Engineer: The target is the type I restriction enzyme R protein N terminus (HSDR_N) from an unclassified Fibrobacter: MQETLYDPIRKKDVPATPEEHVRQATIRFLLDVVKVPEHAITVEFPLGLVDPKSDERADIVVSNFREGASIDRPWLMVECKAPGEYTWPELQVQLNRYLKILTPKYVMLALGDATRYFVLDPVGKTFKSVNSLPEYSNS

The starting design is an 80-residue minibinder: PSENELTEEEIRELLRLRDEINREITRISRKFRRKLKKKARKVRSRRAKRQLRGLAVEIDTSAILLRLIVNQTFDKIDSQ

Folding the sequences together gives this model.
């Protein structure tokens, strides 16, 4: 019997792969610590909703309901990776593709053993490294 | 106002503590998962076996979550 984790967003059991552990821990963190409302979270967000040419999915997207935001400008985009299952060049290429489609206020890289956060520079079009996420209601 | 600021040495000490806590979380979660899986192989009750295996899986997710919380807490202190 394959081990599973319950996904409260997709309302189903999913295989407990190393990356899934990271994704599920991240979902709990967003709900309990960042205080993101459940309905703002989409898991495996289809980028084709914004750019029909894309068949890729972002791991987690947090919608920006407070500002009536466009679907292409979420509050947060998250990429989840398990330790040892990515290289930095590959992750950078993937992020560059996704960031051409979505313009999130924040980016989170949930890498299992490490976490990285970025915020969009309000003046420029580049992301700056930050140490943490603010609470969802305070941003 | 300066009473709320951390010295460079205090920051280094906090980062060392953060790293130590994270290493211990990783170490003990692996130990507990191994113990739970070992016990699950020995129990005969199918229900108990499933429950022990479920907890072993939960340990891994919970350890990652706890490390996220630890990092967030220390990073907020450092950014004050």

Where do the two meet?

Analyst: Mostly along the binder's second helix. Its Thr61, Ile64, Leu65, Leu68 and Ile69 lie against a helical stretch of the target that includes His21, Val22, Ala25, Arg28, Phe29 and Val33. At one end, binder Val57 meets target Glu3 and Leu5. At the other, binder Gln72 and Asp75 reach the target loop from Asn131 to Leu133. All structures and binding outcomes here are computed predictions, with no measurements behind them.

Engineer: Does binding rise after the binder mutation Asp78Val?

Analyst: Yes, predicted binding rises sharply, and this variant becomes the current lead. Asp78, near the end of the second helix, only grazes target Asn131, and valine has no lasting contact. Farther away, binder Arg53 gains a contact with target Glu3. Shedding a negative charge near the helix's C terminus may help, but the contacts do not explain so large a gain.

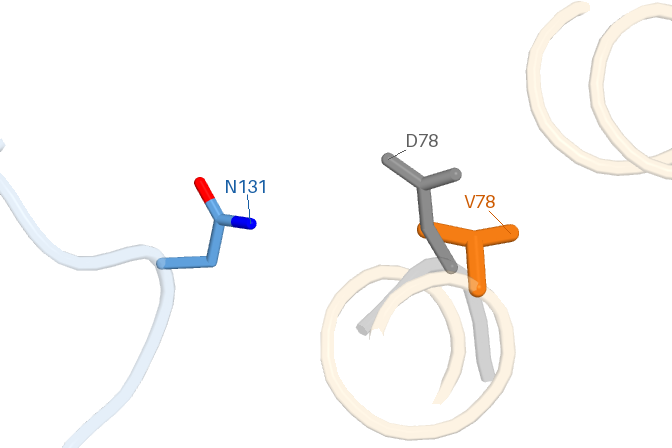
Asp78Val beside target Asn131, with the old side chain in gray, the new one in orange and the target in blue. Throughout, dashed lines are the polar contacts of just the one model drawn; the text counts only contacts that most of the models share.

Engineer: Describe the binding consequence of Ile64Tyr.

Analyst: Decline, and the predicted drop is large. In the current lead, Ile64 sits against target His21, Val22 and Ala25. Tyrosine keeps the latter two, leaves His21 and reaches target Gly112. Its long, flat ring probably fits this patch less well than a compact, branched side chain. Ile64 stays.

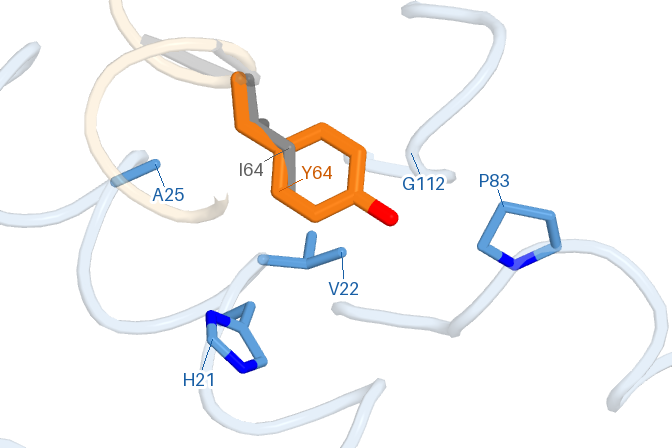
Ile64Tyr with target His21, Val22, Ala25, Pro83 and Gly112.

Engineer: Is Phe32Leu favourable or unfavourable for binding?

Analyst: Neither; it looks neutral in the prediction. Position 32 is on the binder's first helix, and neither side chain keeps hold of the target. Exchanging one hydrophobic residue for another there seems to matter little, and the mutation is not carried forward.

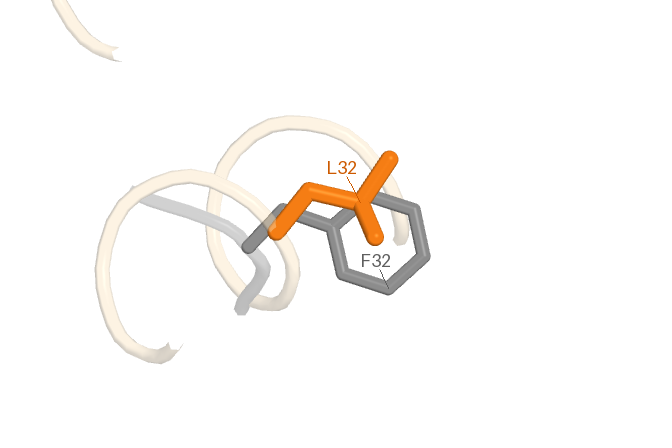
Phe32Leu, with no target residue near enough to draw.

Engineer: Would Leu68Gln tighten or loosen the grip on the target?

Analyst: Loosen it greatly, by prediction, so Leu68 stays. The leucine rests against target Phe29 and Thr115. Glutamine still meets Phe29 and forms a hydrogen bond to target Thr26, but loses Thr115. The likely lesson is that a new hydrogen bond need not repay the cost of putting a polar amide where a hydrophobic side chain fits.

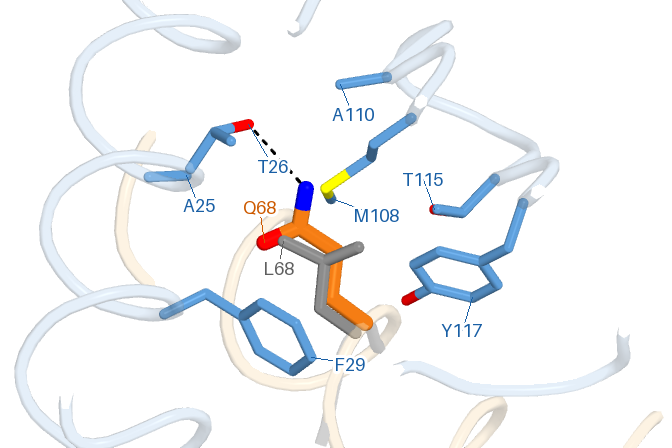
Leu68Gln among target residues including Thr26, Phe29, Met108, Thr115 and Tyr117.

Engineer: Suppose Ser79Thr is present. Does this become a poorer binder?

Analyst: No, it is expected to be about as good as before. Ser79, near the binder's C terminus, forms a hydrogen bond to target Asn131, whereas threonine simply leans on that residue. The trade appears even, and the current lead keeps serine.

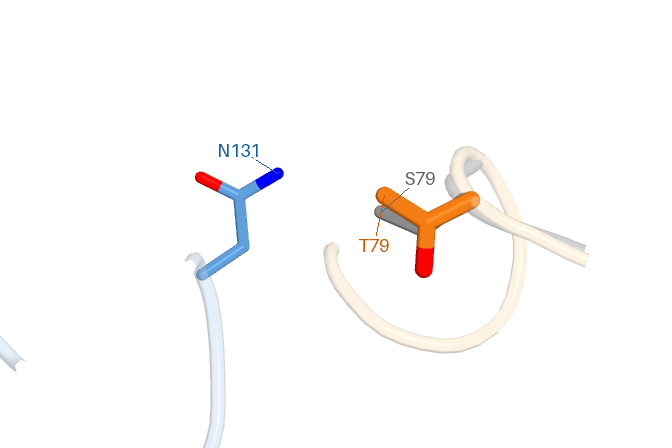
Ser79Thr next to target Asn131.

Engineer: Determine whether binding rises after Leu65Ile.

Analyst: No, predicted binding falls steeply. Leu65 lies against target Arg28 and Phe29, while the isoleucine variant cannot be placed reliably on the target, so there are no new contacts to interpret. The two side chains are the same size, but isoleucine branches closer to the backbone, which may spoil the fit between the helices. Leu65 remains.

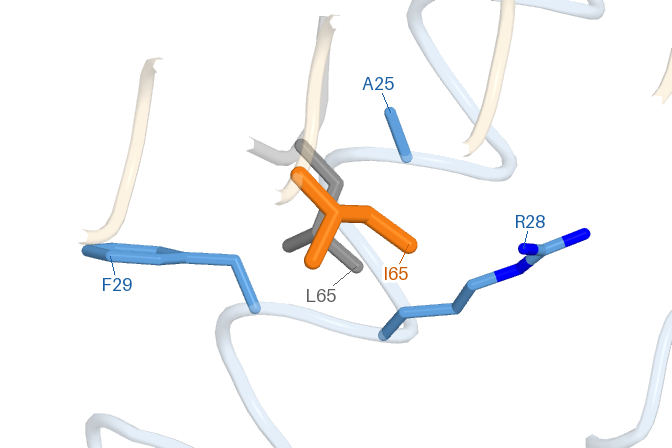
Leu65Ile laid onto the earlier design's pose, with target Ala25, Arg28 and Phe29.

Engineer: What is the effect of Asp75Gln on binding?

Analyst: None, as modelled. Aspartate and glutamine both touch target Asn131 from late in the binder's second helix. Removing the charge while lengthening the side chain brings no clear benefit, and the current lead is unchanged.

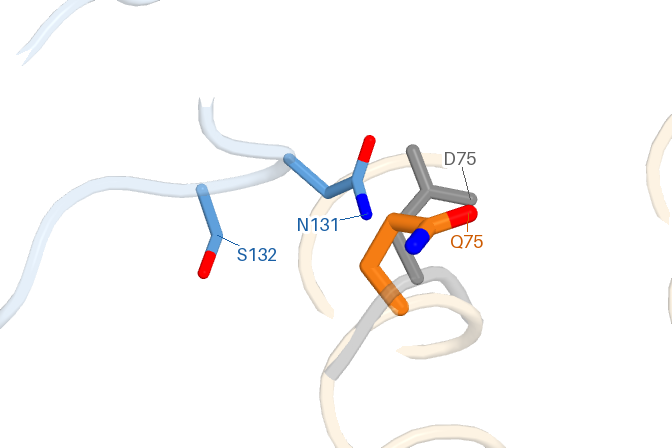
Asp75Gln with target Asn131 and Ser132.

Engineer: State whether Leu68Ala is favourable or unfavourable.

Analyst: Strongly unfavourable for predicted binding, and it is not kept. Leucine spans target Phe29 and Thr115, but with alanine no dependable bound arrangement emerges. A methyl group is presumably too small to fill that space. Together with the glutamine trial, this suggests that binder position 68 needs both bulk and hydrophobic character.

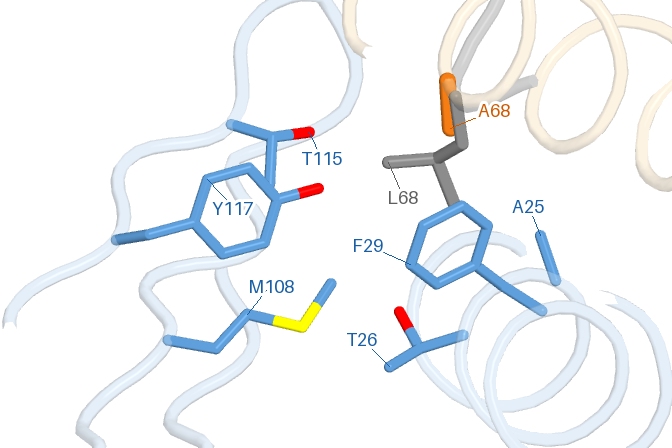
Leu68Ala with target Ala25, Thr26, Phe29, Met108, Thr115 and Tyr117.

Engineer: Does Ile64Met tighten the grip or loosen it?

Analyst: It loosens the modelled grip a great deal. Methionine retains target His21 and Val22 but gives up Ala25, which binder Leu68 now touches. Binder Arg67 also loses its hydrogen bond to the backbone of target Gly112. A flexible, unbranched chain may seat this part of the helix less securely. The current lead keeps isoleucine.

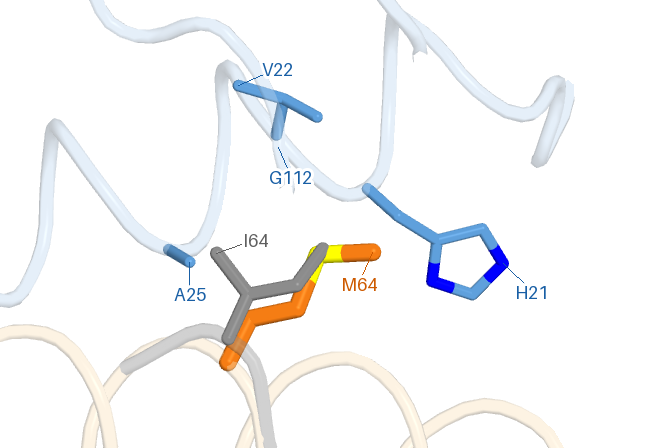
Ile64Met beside target His21, Val22, Ala25 and Gly112.

Engineer: With Leu65Met in place, is the binder poorer?

Analyst: Yes, it is predicted to be poorer, so the mutation is dropped. Methionine keeps target Arg28 and adds Ala25 and Asp32, but leaves Phe29. Binder Gln72 also loses its hydrogen bond to the backbone of target Leu133. The new neighbours apparently do not make up for those losses.

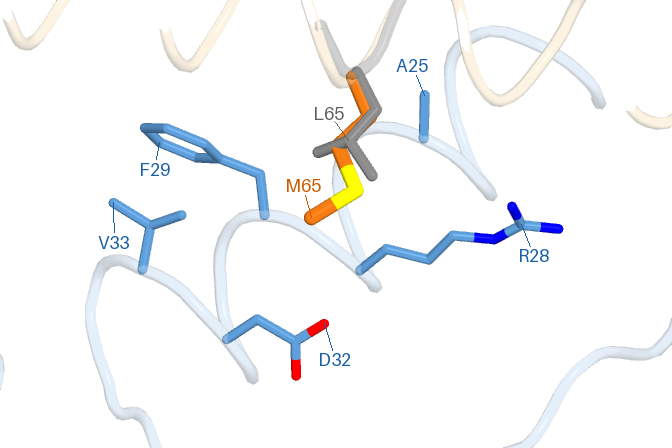
Leu65Met with target Ala25, Arg28, Phe29, Asp32 and Val33.

Engineer: Does binding go up with Ile11Val?

Analyst: No, computed binding stays flat. Position 11 is early in the binder's first helix, where neither residue has a persistent target contact. Trimming a carbon there seems to leave the interface undisturbed, and the current lead stands.

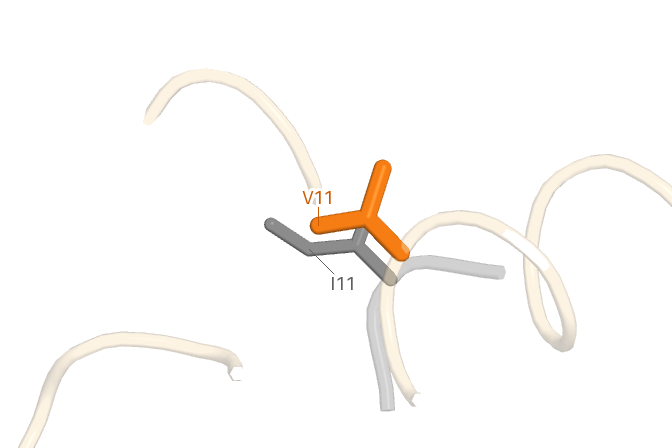
Ile11Val, with no target residue within drawing distance.

Engineer: Sum up the binding consequence of Leu65Ala.

Analyst: A predicted decline. Alanine touches target Ala25 in place of Arg28 and Phe29, while binder Ser62 picks up a hydrogen bond to target Arg28. As with methionine, losing Phe29 is a plausible cause. Isoleucine fares worse than either, so a poorly matched shape may cost more here than missing bulk. Leu65 is retained.

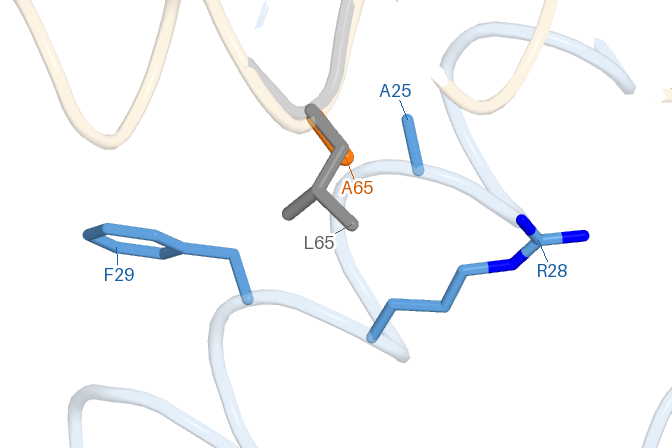
Leu65Ala facing target Ala25, Arg28 and Phe29.

Engineer: Does Ile69Tyr count as favourable or unfavourable?

Analyst: Unfavourable, with a large loss in expected binding. Both side chains meet target Val33, and the variant even adds a salt bridge between binder Arg67 and target Asp113. The contacts therefore do not explain the loss, though the ring may be too bulky for this spot. Ile69 stays.

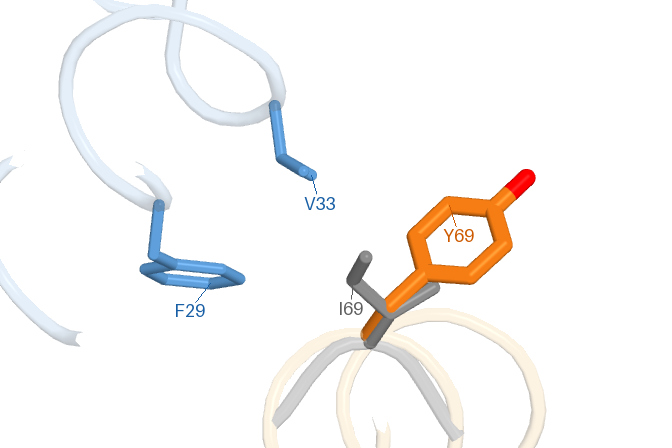
Ile69Tyr near target Phe29 and Val33.

Engineer: Would Asp75Gly make the grip tighter or looser?

Analyst: Tighter, in the prediction, and it joins Val78 in the current lead. Aspartate rests on target Asn131, whereas glycine only brushes Asn131 and Ser132. Binder Leu68 also gains target Ala25. Since glutamine is neutral here, losing the charge seems insufficient. Removing the side chain may instead let the helix settle better against the target.

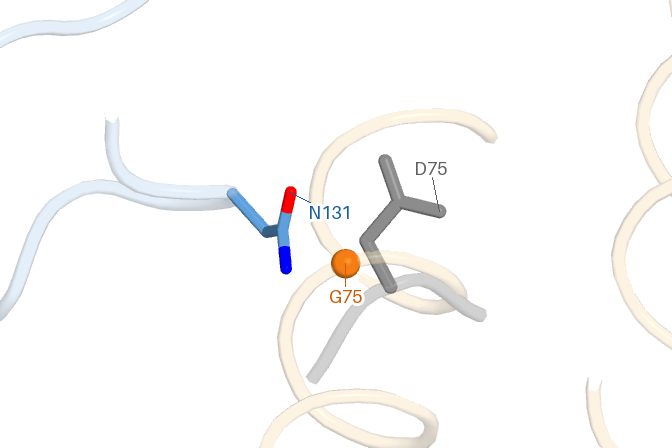
Asp75Gly alongside target Asn131.

Engineer: Suppose the binder carries Ile64Leu. Is it any poorer?

Analyst: No, predicted binding is about the same, and the current lead keeps Ile64. Leucine holds target His21 and Val22 and exchanges Ala25 for Gly112. A branched hydrophobic residue of equal size seems to serve, which also suggests that losing Ala25 alone does not account for the methionine result.

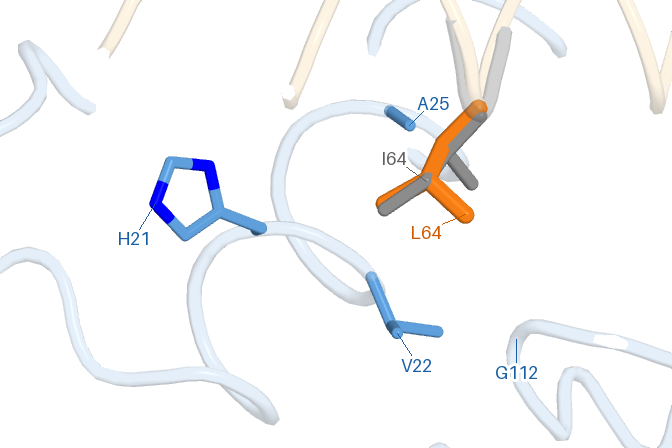
Ile64Leu with target His21, Val22, Ala25 and Gly112.

Engineer: Determine whether Ile64Arg raises binding.

Analyst: No, modelled binding falls, and the mutation is set aside. Arginine meets target His21 and Val22 but not Ala25. Binder Arg53 comes away from target Glu3, and binder Arg67 loses its hydrogen bond to the target Gly112 backbone. Methionine breaks that same bond, so long, flexible residues here may disturb their neighbours.

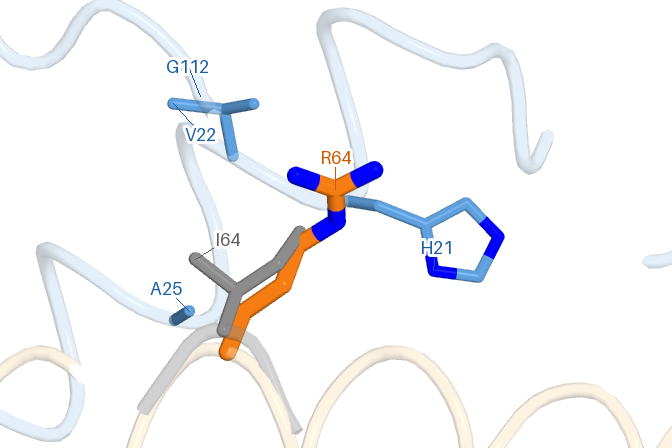
Ile64Arg against target His21, Val22, Ala25 and Gly112.

Engineer: Give a verdict on what Asp60Arg does to binding.

Analyst: Improvement, as predicted, and the current lead now carries Arg60 with Gly75 and Val78. Both aspartate and arginine lie against target His21 from the second helix, so the contacts do not reveal why. Arginine's longer chain may cover the histidine better, or its positive charge may suit the surroundings, but no new salt bridge appears.

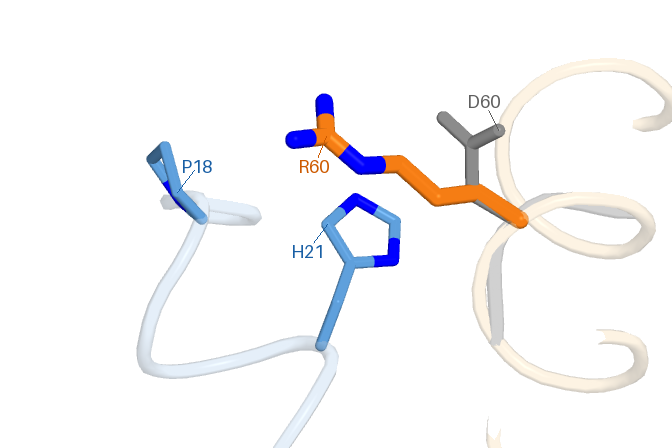
Asp60Arg with target Pro18 and His21.

Engineer: Is Leu36Ala favourable for binding, or unfavourable?

Analyst: Neither; the computed effect is neutral. Neither leucine nor alanine engages the target consistently from this first-helix position, which probably explains why the lost bulk is tolerated. The current lead retains Leu36.

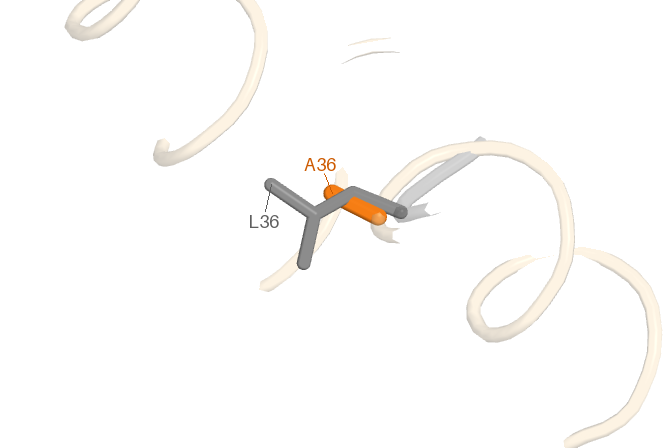
Leu36Ala, with no target residue close enough to show.

Engineer: Would Gln72Ile tighten or loosen the hold?

Analyst: Loosen it, according to the prediction, so Gln72 stays. Both residues contact target Phe29 and Ser132, but only glutamine forms a hydrogen bond to the backbone of target Leu133. Isoleucine has no polar side-chain group to replace that bond, which is the likely cost.

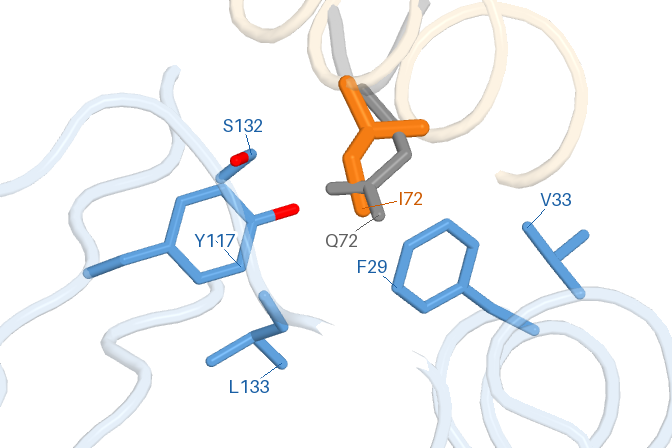
Gln72Ile among target Phe29, Val33, Tyr117, Ser132 and Leu133.

Engineer: Which variant ranks best overall?

Analyst: The one combining Asp60Arg, Asp75Gly and Asp78Val: PSENELTEEEIRELLRLRDEINREITRISRKFRRKLKKKARKVRSRRAKRQLRGLAVEIRTSAILLRLIVNQTFGKIVSQ

Its predicted binding is far better than that of the starting design, and its interface is modelled with confidence.

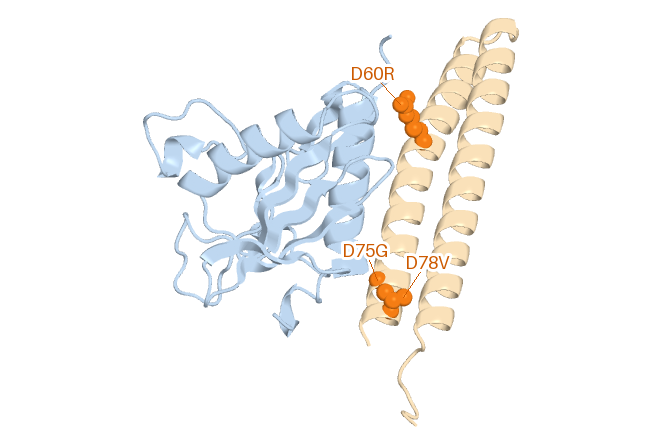
The whole final complex, with the target in pale blue, the binder in pale orange and the Asp60Arg, Asp75Gly and Asp78Val changes as orange spheres.

Engineer: What does this target want from a binder?

Analyst: The predictions favour a helix with a closely fitted hydrophobic face. Binder position 64 suits isoleucine or leucine against target His21 and Val22. Position 65 prefers leucine against target Arg28 and Phe29, and position 68 prefers leucine against target Ala25, Phe29 and Thr115. At position 69, isoleucine suits target Val33 much better than tyrosine does.

Polar contacts surround that face. Binder Gln72 appears valuable for its bond to the target Leu133 backbone. The best design also pairs binder Glu58, Thr61 and Arg67 with target Arg28, His21 and Gly112 respectively, although no trial changes those binder residues. Toward the edges, the predictions favour arginine at 60, glycine at 75 and valine at 78 over aspartate, while the first-helix mutations at 11, 32 and 36 make little difference.

They disfavour tyrosine at 64 or 69, methionine or arginine at 64, isoleucine, methionine or alanine at 65, a small or polar residue at 68, and giving up the hydrogen bond at 72.